# Side-chain substitutions in a minibinder for a PhoU domain-containing protein

The target was a bacterial PhoU domain-containing protein.

Target sequence: MDPVTLETTIKVHLKEIRERLDHAASIARAAQTCAHTGDIEKGVEIALDIEQLIYEVNTLLNAASLVNRISKT

Starting binder sequence: SEIEELIIGIMNQAKKNMEQLEKTKDPSLKAALLLILKFLLAALEEFRKQIENDPEYKELVKEAVKNIAKMKKSVAKFSQ

All structures and binding effects described here were predicted by computation, and none was measured in a laboratory.

1. Leu35Val shortened a residue in the binder's second helix that rested against target Thr9. The predicted effect on binding was neutral, so the starting design remained the parent, the best design so far. Valine only grazed Thr9, suggesting that this contact contributed little.

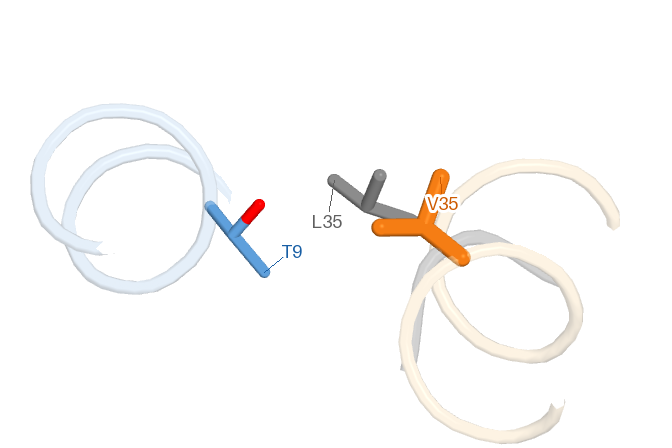
Leu35Val beside target Thr9, with the old side chain in gray, the new one in orange and target residues in blue. These views use one predicted model apiece and draw its polar contacts as dashes; the text goes by what most predictions agree on, which may be fewer bonds.

2. Glu2Gln removed a negative charge from the first helix, where the glutamate just brushed target Thr73. Set against the parent, the variant was modelled as an equivalent binder and was not kept. Glutamine made the same faint contact, probably too peripheral for charge to matter.

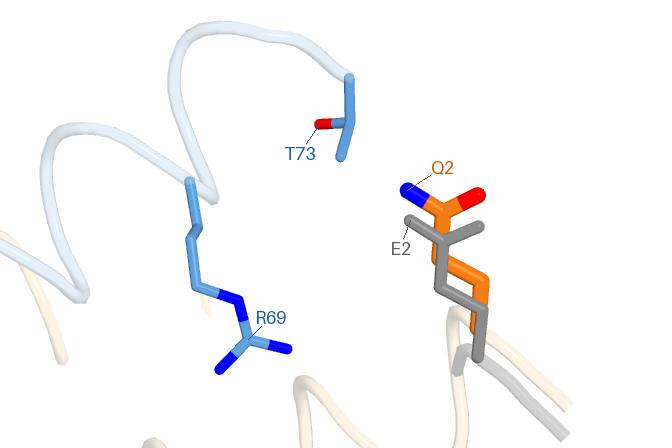
Glu2Gln with target Arg69 and Thr73.

3. Leu29Tyr replaced a second-helix leucine lying against target Arg20, Glu56 and Leu60. Our model estimated that it greatly boosted binding, and this candidate became the parent. Tyrosine kept the same three neighbors. Its broad ring and polar hydroxyl may better suit a patch that mixes charged and greasy side chains.

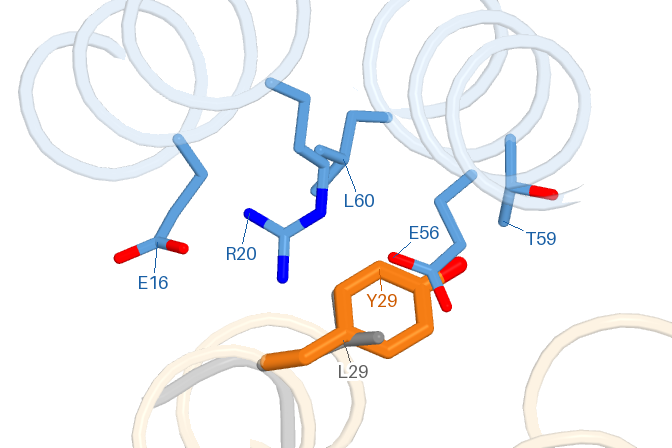
Leu29Tyr among target Arg20, Glu56 and Leu60.

4. Ala42Pro changed a second-helix alanine that had no stable contact with the target. Relative to the parent, predicted binding improved, and the substitution was carried forward. Proline met target Met1, while binder Leu35 gained target Val12, binder Phe39 gained target Leu6, and binder Ile36 left target Thr9. Proline often distorts helices, and here it may have adjusted the fit favorably.

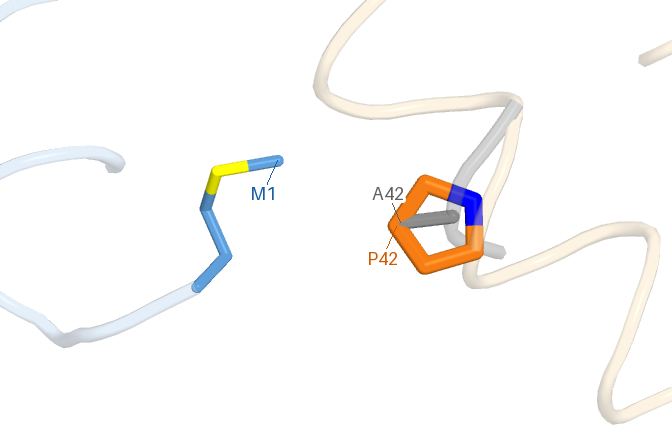
Ala42Pro beside target Met1.

5. Gln13Ser shortened a first-helix glutamine that lay across target Asn62, Ala63 and Leu66 and hydrogen-bonded to the Ala63 backbone. The computed effect was detrimental, and the parent stayed. Serine scarcely reached Ala63 and Leu66, and binder Ile36 lost target His13. Although still polar, serine was probably too short to do glutamine's job.

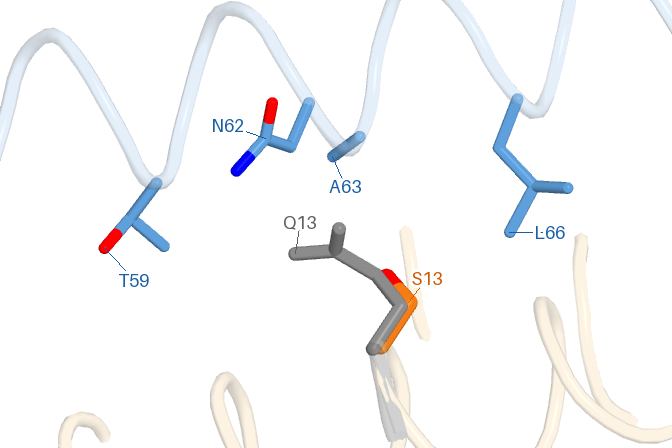
Gln13Ser with target Asn62, Ala63 and Leu66.

6. Leu35Thr + Ile36Val trimmed two second-helix residues, the first touching target Val12 and the second target His13 and Ala63. The variant was predicted to bind about as well as the parent and was set aside. Thr35 contacted target Thr9 instead, while Val36 kept both partners. This stretch appeared to tolerate smaller side chains.

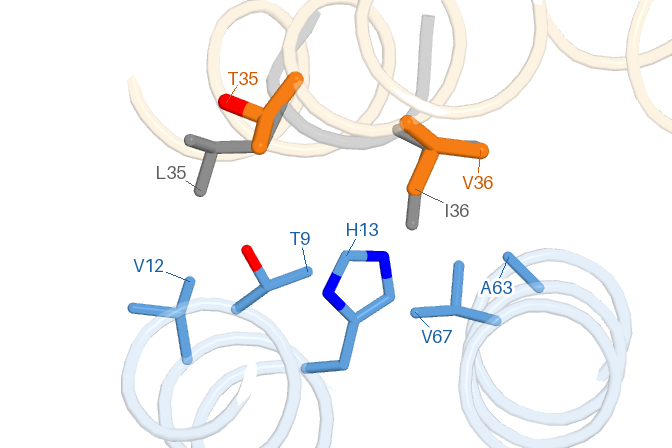
Leu35Thr + Ile36Val with target Thr9, Val12, His13 and Ala63.

7. Leu6Gln + Lys38Leu changed a first-helix leucine resting on target Arg69 and a second-helix lysine with no regular target partner. Our model estimated that the pair sharply diminished binding, and it was discarded. The binder could not be placed reliably, leaving no new contacts to interpret. Losing leucine's nonpolar packing was one possible cause, but neither substitution was tested alone.

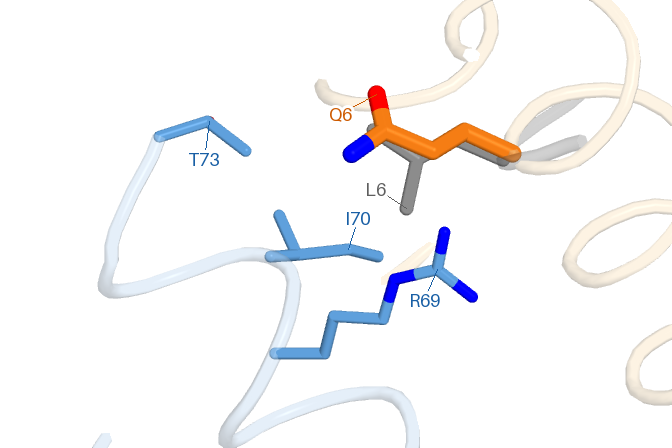
Leu6Gln, overlaid on the parent's pose, with target Arg69, Ile70 and Thr73.

8. Asn17Asp put a negative charge on a first-helix residue that lightly touched target Thr59. Predicted binding deteriorated relative to the parent, which was retained. Aspartate made the same light contact, but two hydrogen bonds disappeared: binder Gln13 to the target Ala63 backbone, and binder Lys16 to target Asn58. The charge may have disturbed these polar neighbors.

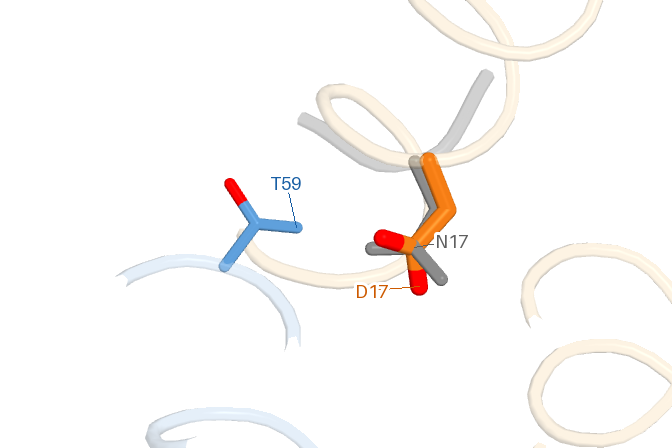
Asn17Asp beside target Thr59.

9. Tyr29His put a smaller ring where the binder's tyrosine contacted target Arg20, Glu56 and Leu60. The modelled effect was unfavorable, so tyrosine stayed. Histidine kept the two charged partners but lost Leu60, and binder Lys16 and Phe39 also lost contacts. Covering the nonpolar part of this patch seemed to matter.

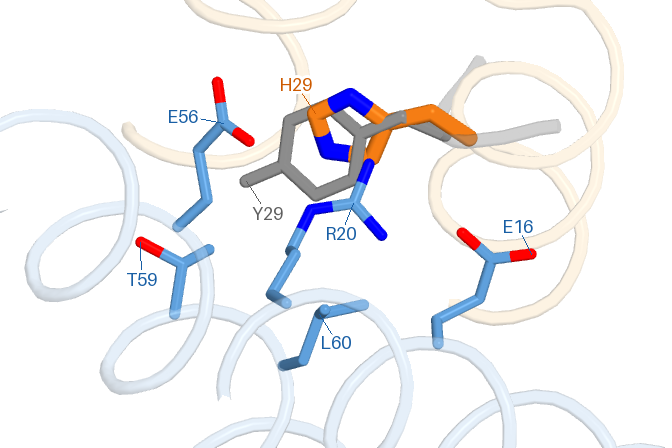
Tyr29His among target Arg20, Glu56 and Leu60.

10. Lys16Met + Pro42Ser replaced a first-helix lysine, which hydrogen-bonded to target Asn58 and leaned on Thr59, and the proline touching target Met1. The variant was a weaker predicted binder than the parent and was dropped. Methionine kept Thr59 without the hydrogen bond, serine had no lasting contact, and binder Glu5 lost its salt bridge to target Arg69. Either substitution could have been responsible.

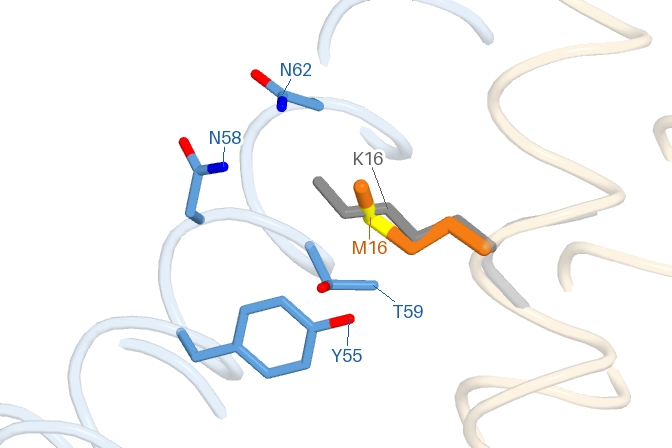
Lys16Met with target Tyr55, Asn58, Thr59 and Asn62.

11. Phe39Tyr + Leu40Lys altered two second-helix residues. The phenylalanine nestled among target Met1, Leu6, Val67 and Ile70, and the leucine against target Leu66. Our model estimated that the pair severely diminished binding, so the parent stood. No trustworthy arrangement of the complex emerged. Burying a hydroxyl and a charge against this greasy surface was plausibly costly, though their shares could not be separated.

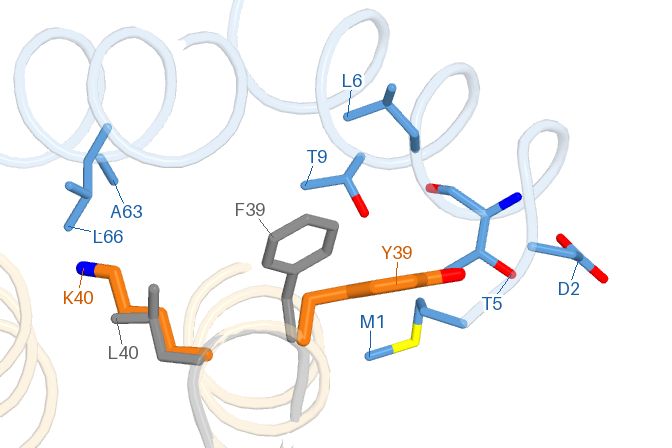
Phe39Tyr + Leu40Lys, overlaid on the parent's pose, with target Met1, Leu6, Thr9 and Leu66.

12. Gln13Leu + Gln20Ala removed two first-helix amides. Binder Gln13 hydrogen-bonded to the target Ala63 backbone, while binder Gln20 lay against target Tyr55 and hydrogen-bonded to Thr59. Computed binding deteriorated greatly, and the pair was rejected. Leucine still touched Ala63 and Leu66, but alanine had no stable partner. Neither new side chain could form hydrogen bonds, a likely reason for the loss.

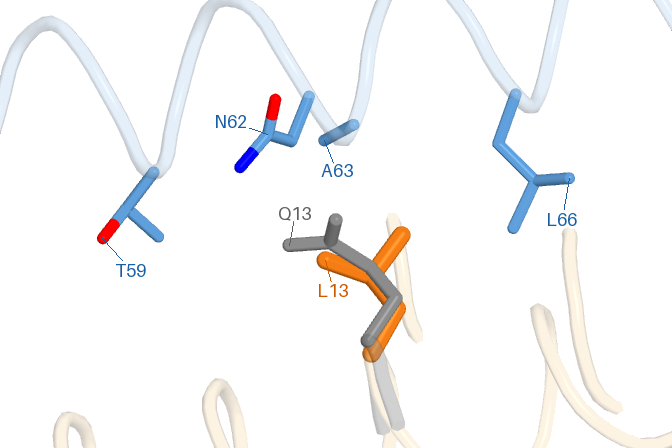
Gln13Leu with target Thr59, Asn62, Ala63 and Leu66.

13. Gly9Leu added bulk to the first helix, where glycine only skimmed target Leu66. The predicted effect was neutral, and glycine stayed. Leucine did settle against Leu66, so an added contact alone was apparently not enough to help.

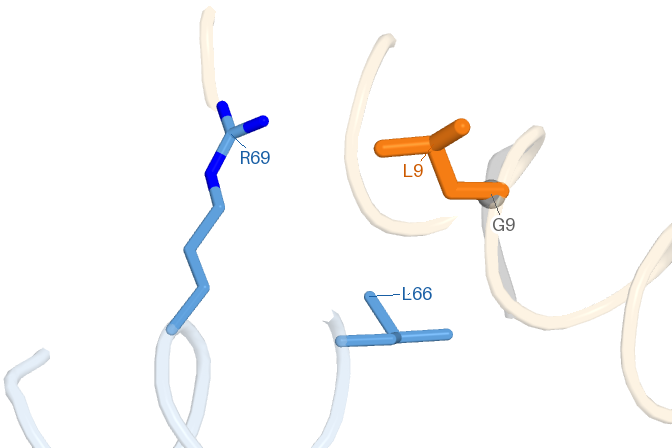
Gly9Leu with target Leu66 and Arg69.

14. Tyr29Leu restored the original residue at the binder position facing target Arg20, Glu56 and Leu60. Set against the parent, the variant was modelled as a weaker binder and was not adopted. Leucine touched all three, so the contacts alone did not explain the difference, but the result supported a preference for tyrosine's larger surface or its hydroxyl.

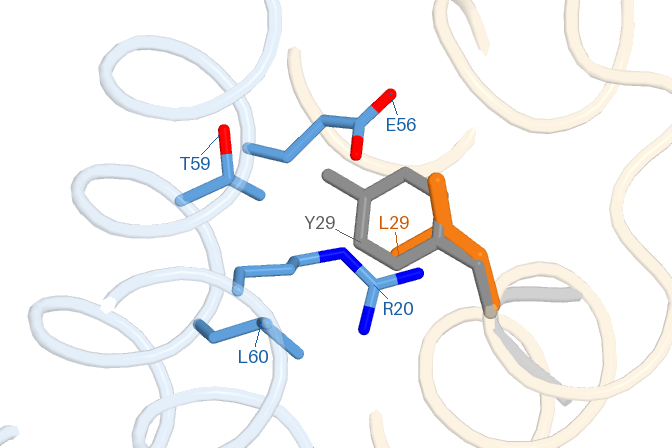
Tyr29Leu among target Arg20, Glu56 and Leu60.

15. Lys16Asn + Tyr29His changed the lysine at target Asn58 and Thr59 along with the tyrosine at target Arg20, Glu56 and Leu60. Our model estimated that the pair greatly diminished binding, and it was discarded. Asparagine only grazed target Tyr55 and Thr59, and histidine again missed Leu60. The drop exceeded that of Tyr29His alone, suggesting that Lys16Asn added to the cost.

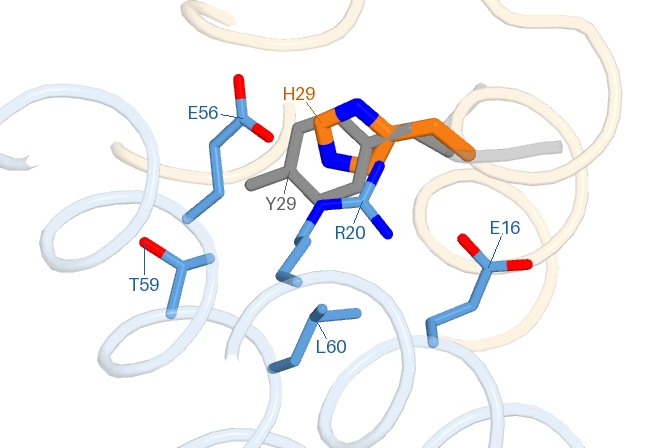
Tyr29His with target Glu16, Arg20, Glu56 and Leu60.

16. Gly9Ala + Ile36Gly added a methyl group where glycine skimmed target Leu66 and removed the side chain touching target His13 and Ala63. Predicted binding improved, and this candidate became the parent. Ala9 rested on Leu66, while Gly36 hardly reached His13. Binder Leu35 and Phe39 gained target Thr8 and Thr9, respectively, although binder Glu5 and Lys16 lost their contacts. The second helix may have settled more snugly, but neither substitution could be credited alone.

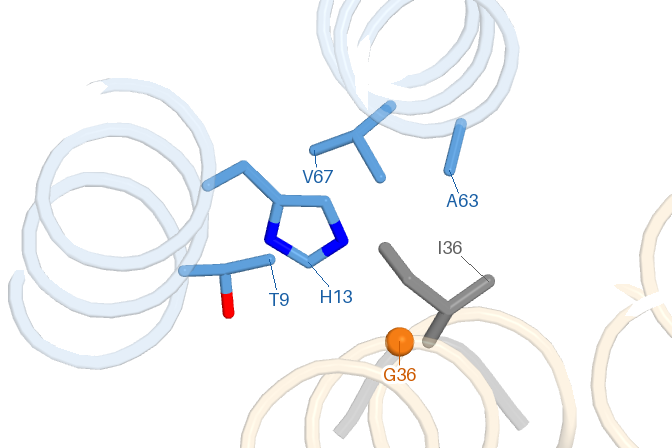
Ile36Gly with target Thr9, His13, Ala63 and Val67.

17. Val61Ala shrank a third-helix residue with no persistent target contact. The computed effect was strongly detrimental, so valine stayed. Alanine made no stable contact either, yet the binder shifted on the target. Binder Ser28 and Tyr29 gained hydrogen bonds to target Glu56, while binder Ala9 and Gln13 lost contacts. Valine may have supported the binding helices from behind.

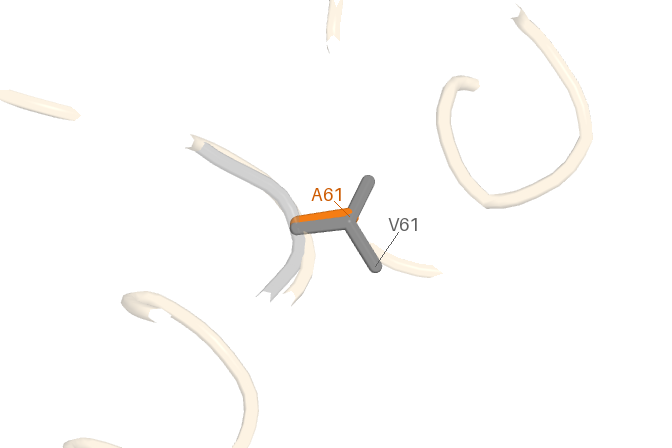
Val61Ala, with the parent overlaid on the variant's pose and no target residue near enough to draw.

18. Ala43Met lengthened a second-helix residue that sat against target Ile70. The variant was predicted to be an equivalent binder, and the parent was retained. Methionine touched the same isoleucine, and binder Glu5 regained its salt bridge to target Arg69. The site seemed to accept extra bulk without rewarding it.

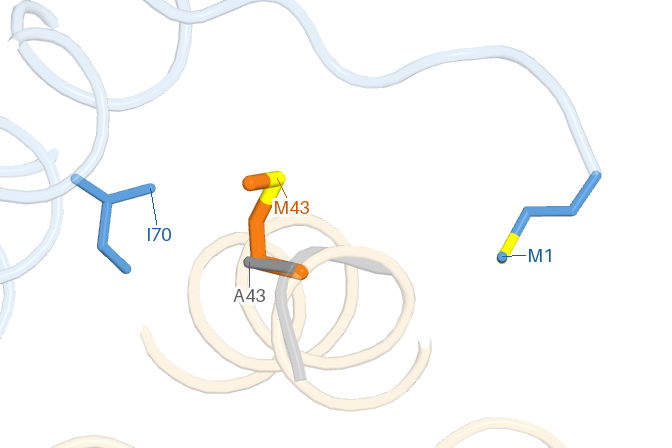
Ala43Met with target Met1 and Ile70.

The best design was candidate 16, which carried Gly9Ala + Leu29Tyr + Ile36Gly + Ala42Pro. It was predicted to bind far better than the starting design, with a confidently modelled interface.

Final binder sequence: SEIEELIIAIMNQAKKNMEQLEKTKDPSYKAALLLGLKFLLPALEEFRKQIENDPEYKELVKEAVKNIAKMKKSVAKFSQ

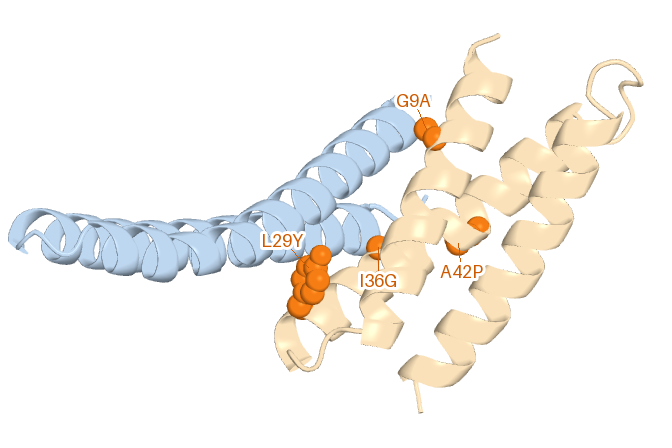
The final complex, with the target in pale blue, the binder in pale orange and the substituted side chains as orange spheres.

The predictions most clearly favored tyrosine, over leucine or histidine, at binder position 29, spanning target Arg20, Glu56 and Leu60. They also favored glutamines at binder positions 13 and 20, long enough to pack and hydrogen-bond around target Tyr55, Thr59 and Ala63. Nonpolar side chains at binder positions 10, 39, 40, 43 and 47 covered the greasy surface of target Leu66, Val67 and Ile70, with binder Leu6 alongside on target Arg69.

Shape appeared to matter too. The models preferred the small binder residues Ala9 and Gly36 as a pair, and proline at position 42, even though its Met1 contact did not persist in the final design. They disfavored shortening binder Gln13, placing a negative charge at position 17, making positions 39 and 40 more polar together, and trimming Val61, away from the interface.